The surface that the binder covered combined exposed aromatic and aliphatic side chains with a scattering of acidic ones, drawn from loops and the adjoining helices and strands. It belonged to the uncharacterized 8.8 kDa protein of the frd-Gp32 intergenic region of Enterobacteria phage LZ1.

Target sequence: MAKVDIDIVDFEYIEEIIRNRYPELSITSVQDSKFWSIQIVVEGPLEDLTRFMANEYCDGMDSEDAEFYMGLIEQ

The starting minibinder, 76 residues long: SLRMRLARQIYEEYEQKPLEVSDEEGKAIMLFFLDRYGSTGLSPEEVIEETKKEYPGEENEEFYDLILEVVKRVAQ

Predicted starting complex, target first:
Amino acid sequence: MAKVDIDIVDFEYIEEIIRNRYPELSITSVQDSKFWSIQIVVEGPLEDLTRFMANEYCDGMDSEDAEFYMGLIEQ
Amino acid sequence: SLRMRLARQIYEEYEQKPLEVSDEEGKAIMLFFLDRYGSTGLSPEEVIEETKKEYPGEENEEFYDLILEVVKRVAQ
């Protein structure tokens, strides 16, 4: 099992994506962060979490930023 | 996903510009726009017109322009 601690803006959308497209992942912590952002922890199988981070969270990032966020996955 | 890219980019540019829209109303406007844009098939301009009906006010005009600029850059 792996986990990642990340900030997001649109919590309801992320929750729906996980429920519908990444059912093996779960959101295990939710905290307010800054004005619009929410800090969450997502846990689940490494393969699924890696695909979620690469395809959803890091989509559109330059390679340096994407590498940083992919490195936040903890096993 | 496109919605996550748009939300992140709008938020980042909002933080960088001195806009008149309040933080609370800006978030509500952005989320309303993203929900409608992703679910209706309307053009971004059409969704902005719907959003203006829910959140009218001259203080919001620069923020609507910011949203359209981001959508054009990211989605088109």
């Amino acid at each position: 099992m792996a986990k990642v601690d990340i900030d997001i803006v649109d919590f309801e959308y992320i929750e729906e994506i996980i429920r519908n497209r990444y059912p093996e992942l779960s959101i295990t912590s939710v905290q307010d962060s800054k004005f619009w952002s929410i800090q969450i922890v997502v846990e689940g199988p490494l393969e699924d979490l890696t695909r979620f981070m690469a395809n959803e969270y890091c989509d559109g990032m330059d390679s340096e930023d994407a590498e940083f966020y992919m490195g936040l996955i903890e096993q | 996903s496109l919605r996550m890219r748009l939300a992140r980019q709008i938020y980042e540019e909002y933080e960088q510009k001195p806009l008149e829209v309040s933080d609370e109303e800006g978030k509500a406007i952005m989320l309303f726009f993203l929900d409608r844009y992703g679910s209706t098939g309307l053009s971004p301009e059409e969704v902005i017109e719907e959003t203006k009906k829910e959140y009218p006010g001259e203080e919001n005009e620069e923020f609507y322009d910011l949203i359209l600029e981001v959508v054009k850059r990211v989605a088109q």

Nothing was measured in the laboratory; all structures and effects on binding were computed.

The binder's N-terminus and first helix lay across target V9, D10, Y13 and the stretch from N55 to M61, while side chains from its first, second and fourth helices gathered around target W36. Each design was made from the best sequence so far, called the parent sequence.

The first mutation, D23→W, replaced an aspartate in the second helix that rested against target F35 and hydrogen-bonded through its backbone to W36. Set against the parent sequence, the variant was predicted to be an equivalent binder, and it was not kept. The tryptophan preserved those contacts and also leaned on target W36, but binder S1 lost its bond to target N55 and binder R8 its contact with target M61. Gains and losses may have cancelled.

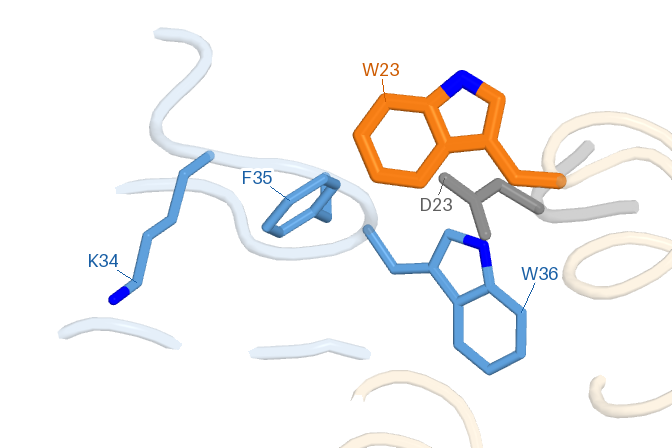
D23→W beside target K34, F35 and W36, with the old side chain gray, the new one orange and target residues blue. Here and below, any dashes link polar atoms that lie close in one sampled model; some don't hold up in repeat predictions, and the text doesn't count them.

L2→N changed a leucine at the start of the first helix that only grazed target D59. It left the binder equally good in the prediction, and the parent sequence stood. The asparagine could not be placed with confidence, but the leucine had probably contributed little.

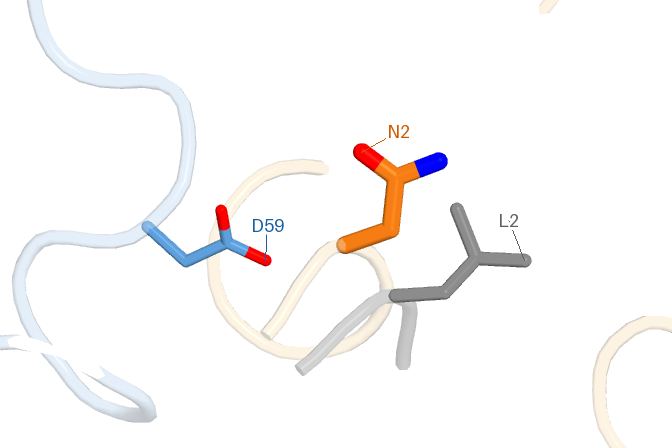
L2→N beside target D59.

Through M30→G the second helix gave up a methionine that lay against target V9 and W36. Predicted affinity fell, and methionine was retained. The glycine's position was uncertain. Removing the side chain presumably uncovered these hydrophobic target residues, and glycine may also have loosened the helix.

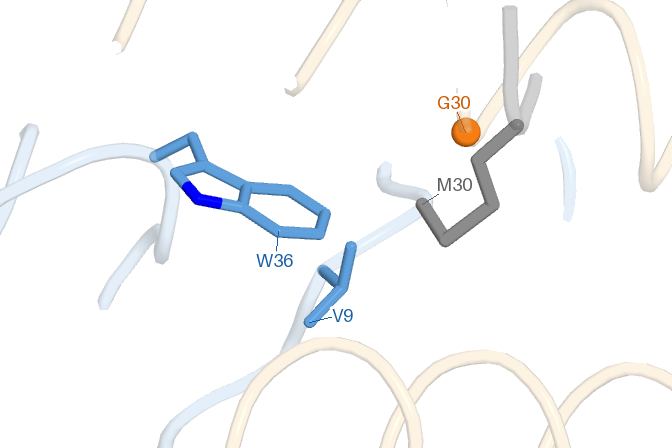
M30→G with target V9 and W36.

Q16→E placed a charge in the first helix where glutamine had made no lasting contact with the target. The variant was modelled as equivalent to the parent sequence and set aside. Glutamate found no steady partner either. New contacts nearby, from binder Y14 to target F35 and binder E15 to target K34, brought no evident benefit.

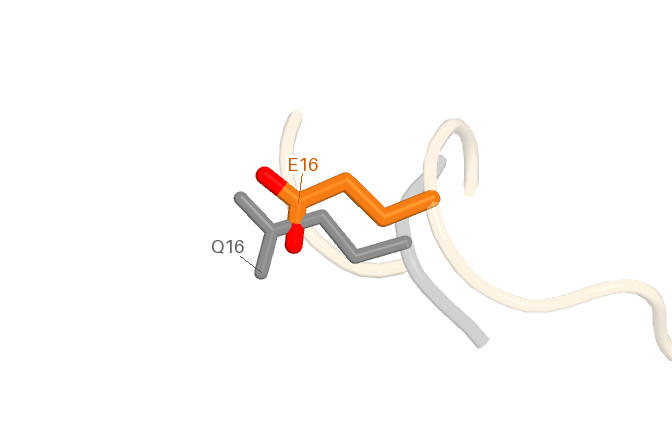
Q16→E, with no target residue near enough to draw.

Y11→K exchanged a first-helix tyrosine that touched target V9 and W36. The mutation made the binder stronger in the prediction and entered the parent sequence. Lysine touched the same residues, so the contacts alone did not explain the gain. Its methylene chain may have supplied enough hydrophobic surface while its positive charge suited a target that is acidic overall.

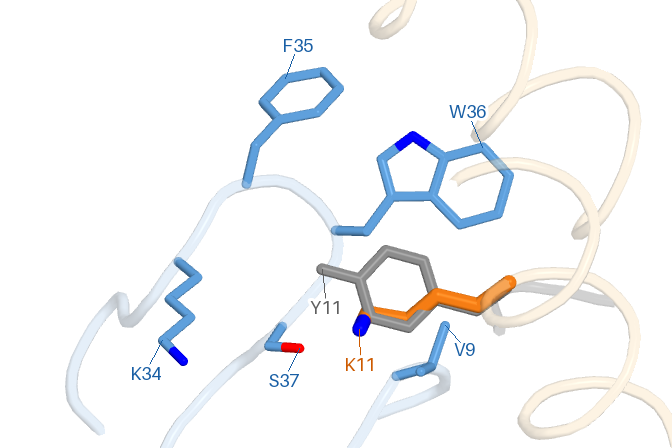
Y11→K among target V9, K34, F35, W36 and S37.

With K11 in place, L31→R altered a second-helix leucine that sat against target D10. Computed affinity dropped, and the mutation was discarded. Arginine formed a salt bridge with target E12 instead, while binder S1 lost its packing against target Y13, binder D23 its packing against target F35, and binder K27 its bond to the target W36 backbone. The new ion pair apparently could not repay these scattered losses.

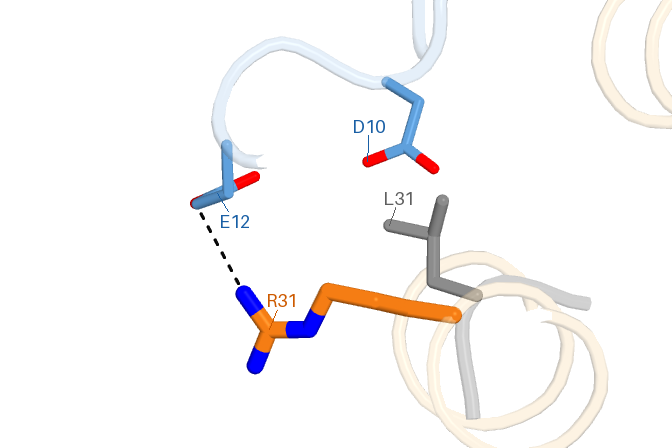
L31→R with target D10 and E12.

D23→E lengthened the acidic side chain that lay on target F35, at a position whose backbone bonded to target W36. Compared with the parent sequence, the variant was expected to bind equally well, and aspartate stayed. Glutamate reproduced both interactions, suggesting that side-chain length mattered little here.

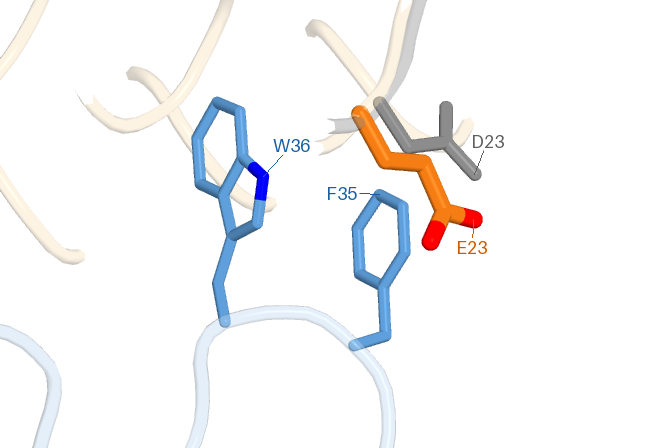
D23→E beside target F35 and W36.

K27→E reversed the charge of a second-helix lysine that lay along target W36 and hydrogen-bonded to its backbone. This left predicted binding about as good as before and was not adopted. Glutamate lost the hydrogen bond but still touched the tryptophan, so packing was plausibly the more useful part of this residue's role.

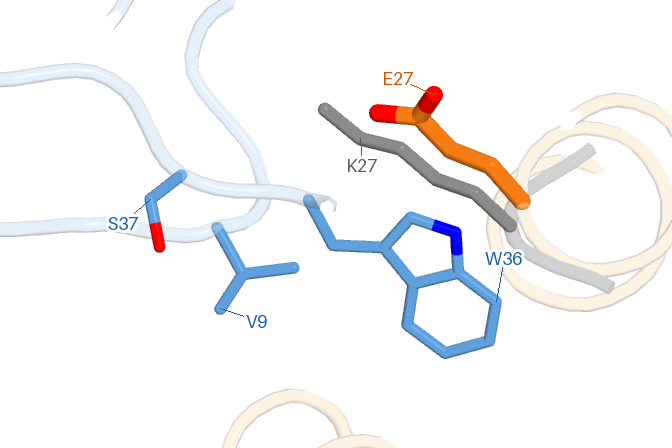
K27→E with target V9, W36 and S37.

Through L31→N, the leucine against target D10 became a polar residue of similar size. Modelled affinity declined, and leucine was kept. Asparagine scarcely reached the aspartate. Taken with the arginine design, this suggested that the position needed nonpolar packing, even though its partner on the target was charged.

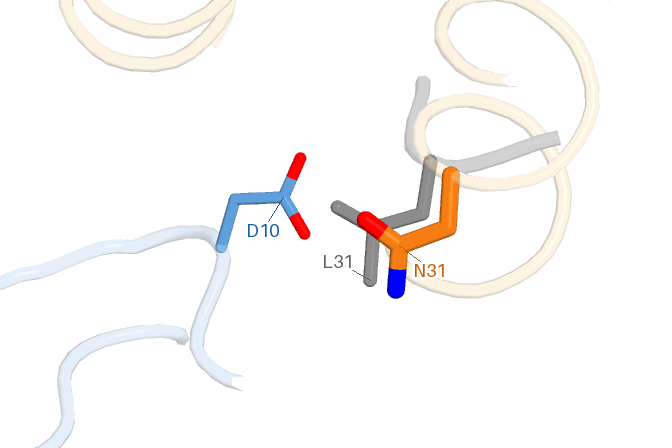
L31→N beside target D10.

M4→E replaced a first-helix methionine nestled among target Y13, I14, E56 and Y57. The variant was a predicted equal of the parent sequence and was not carried forward. Glutamate lay against target I8, V9 and I14 and hydrogen-bonded to the backbone of V9 and D10. Backbone amides can satisfy a carboxylate, which may have compensated for the lost methionine contacts.

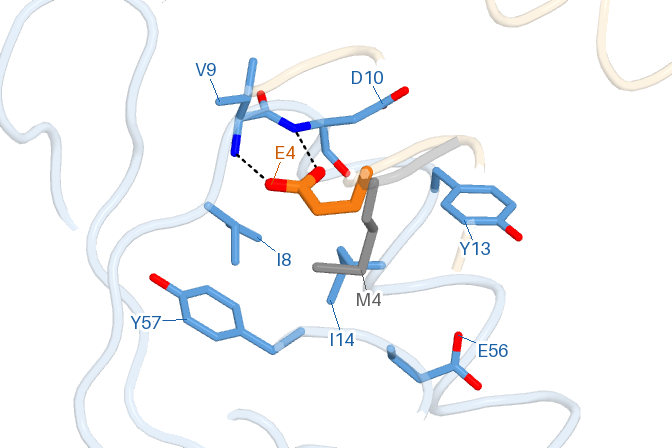
M4→E among target I8, V9, D10, Y13, I14, E56 and Y57.

K11→F put an aromatic ring in place of the lysine touching target V9 and W36. It left a weaker binder in the prediction, so lysine remained. Phenylalanine kept those partners and added target K34 and S37, and binder E15 gained a salt bridge to target K34. The wider contact did not account for the result. Since lysine had outperformed both tyrosine and phenylalanine, charge or flexibility probably counted for more than contact area.

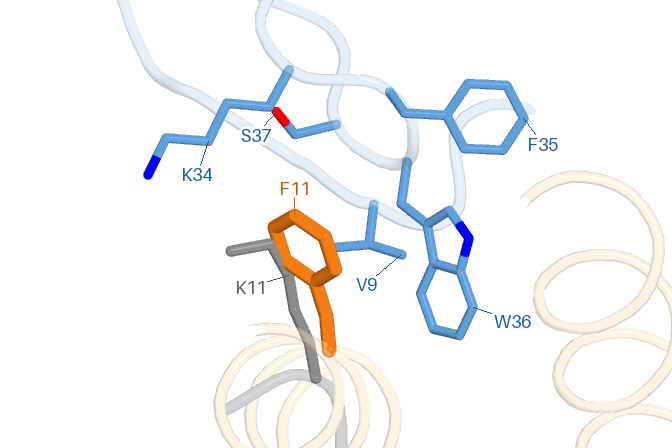
K11→F among target V9, K34, F35, W36 and S37.

D23→V substituted a branched hydrophobic residue for the aspartate that met target F35 and W36. Predicted affinity held steady, and the parent sequence was unchanged. Valine, like tryptophan and glutamate, maintained the packing and the backbone hydrogen bond. A bond made by the main chain asks little of the side chain, which likely explained this tolerance.

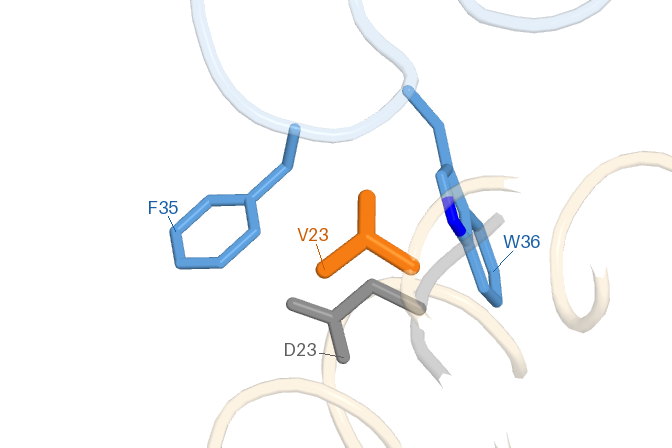
D23→V beside target F35 and W36.

R3→H changed a first-helix arginine that formed a salt bridge with target D10 and rested on Y13. Set against the parent sequence, the variant was predicted to bind more strongly, and H3 was carried forward with K11. Histidine hydrogen-bonded to target D10 and still touched Y13. Its compact ring may have served both partners at a lower cost in conformational freedom than the long arginine.

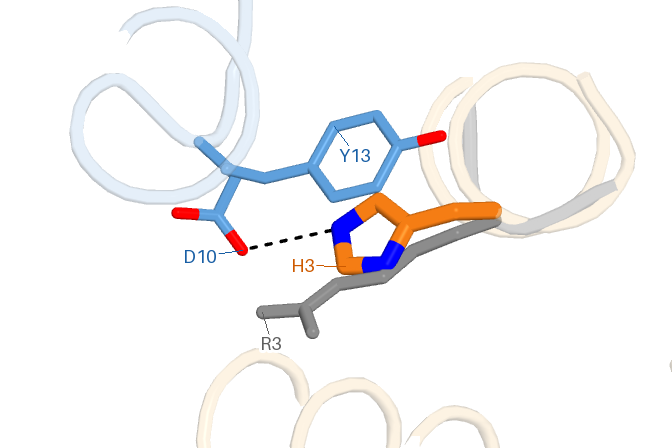
R3→H with target D10 and Y13.

S1→R enlarged the binder's N-terminal serine, which hydrogen-bonded to target Y13 and E56 and, through its backbone, to N55, E56 and D59. The mutation left the binder far weaker in the prediction and was rejected. No reliable placement emerged for the arginine. Its bulk was probably incompatible with the close polar network around the terminus.

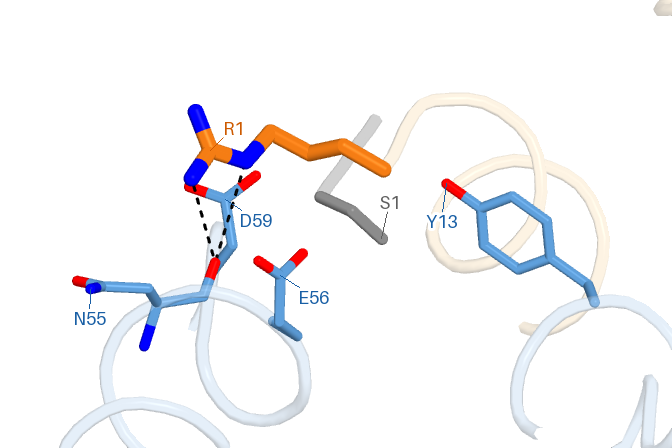
S1→R among target Y13, N55, E56 and D59.

Through Y14→K, lysine took the place of a first-helix tyrosine lying against target F35 and W36. Predicted affinity rose sharply, and K14 joined the parent sequence. Lysine lay against the same rings, so the contacts offered no clear explanation. As at position 11, a flexible cationic chain may have fitted the aromatic loop more easily while complementing the target's net negative charge.

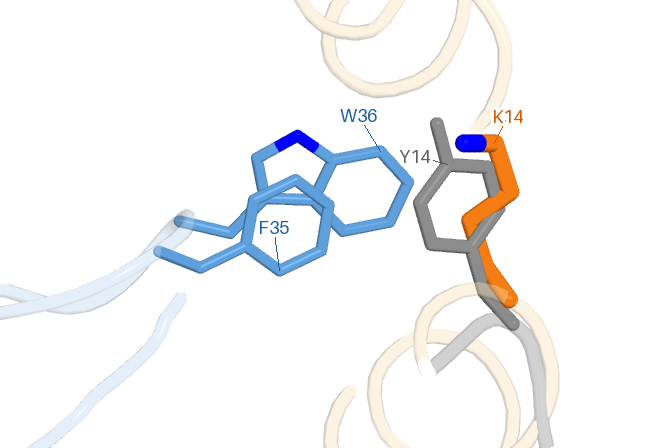
Y14→K beside target F35 and W36.

S1→H introduced a ring at the terminal serine, then bonded to target Y13, N55, E56 and D59. The variant was computed to be a far weaker binder than the parent sequence, and serine stayed. Histidine hydrogen-bonded to target R21 and E56 and kept the backbone bond to D59, but the bond to Y13 and the main-chain pairing with N55 and E56 were gone. Binder M4 also lost contact with target E56. Like arginine, histidine seemed too large to seat the terminus.

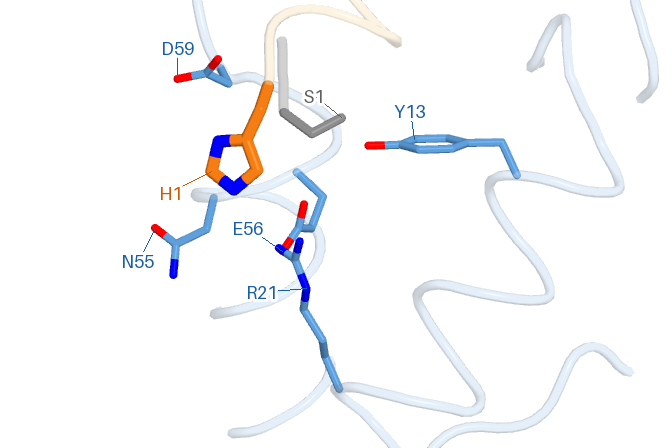
S1→H among target Y13, R21, N55, E56 and D59.

E15→W replaced a first-helix glutamate that touched target F35. It weakened predicted binding and was not kept. Tryptophan touched the same ring. Elsewhere, binder K11 gained a hydrogen bond to target S37 and binder R8 a contact with target M61, while binder R5 lost its packing against target D59. These shifts gave no clear cause, although an aromatic residue had again fared worse than a flexible, charged one beside this loop.

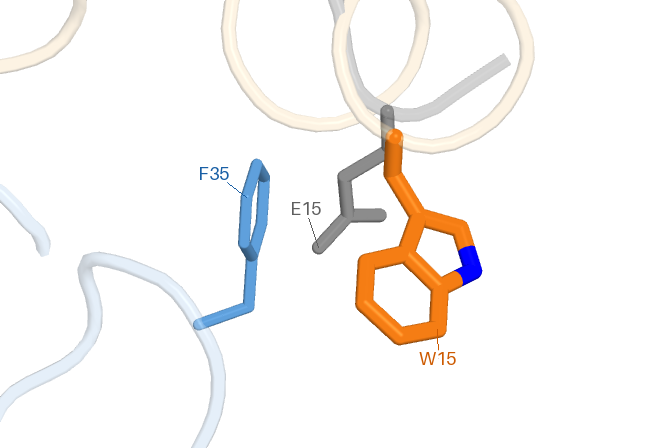
E15→W beside target F35.

R8→F modified the first helix at an arginine that hydrogen-bonded to the backbone of target Y57. Modelled affinity stayed about level, and arginine was retained. Phenylalanine settled against target D7, I8 and V9, while binder S1 lost its backbone bonds to target N55 and D59. The new packing may have been offset by a looser terminus.

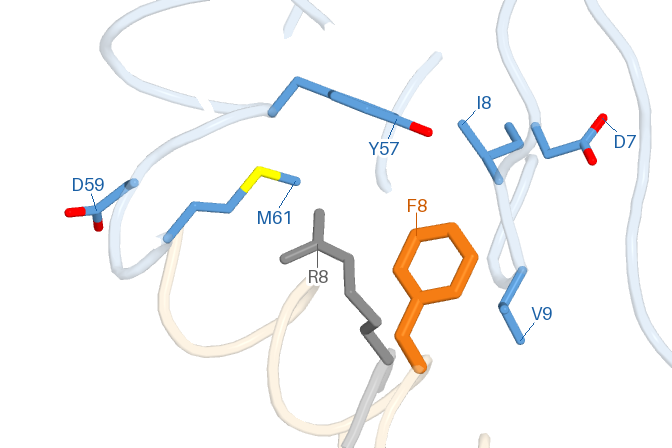
R8→F among target D7, I8, V9, Y57, D59 and M61.

The best design overall carried R3→H/Y11→K/Y14→K. It was predicted to bind far better than the starting design, and its interface was modelled with confidence.

Final sequence: SLHMRLARQIKEEKEQKPLEVSDEEGKAIMLFFLDRYGSTGLSPEEVIEETKKEYPGEENEEFYDLILEVVKRVAQ

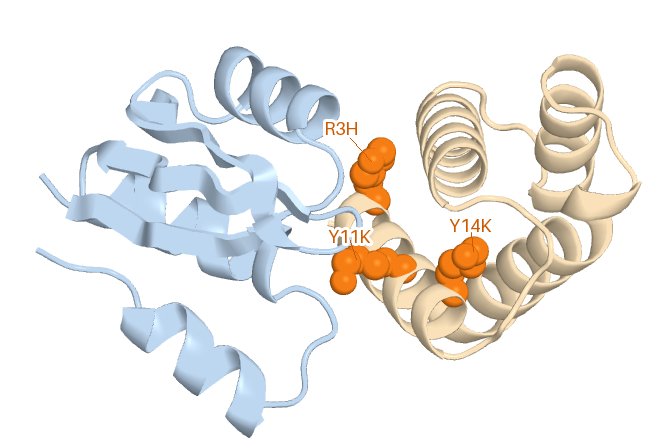
The whole final complex, with the target pale blue, the binder pale orange and the side chains of R3→H/Y11→K/Y14→K as orange spheres.

The predictions favored a binder held at both ends of the site. At one end, a small serine at position 1 bonded to target Y13, N55, E56 and D59, and histidine at position 3 joined target D10 and Y13. At the other, the target's F35 and W36 were best met by lysines at binder positions 11 and 14, with binder K27, M30 and F63 also surrounding the tryptophan. Nonpolar side chains were preferred at positions 30 and 31, the latter resting against target D10.

Binder position 23 accepted varied side chains with its backbone bond intact, and positions 4, 8 and 27 each tolerated a very different residue that still touched the target. The predictions argued against bulk at position 1, aromatic rings at 11, 14 and 15, glycine at 30, and polar or charged replacements at 31. Neither a new salt bridge nor a broader contact was enough in itself to raise predicted affinity.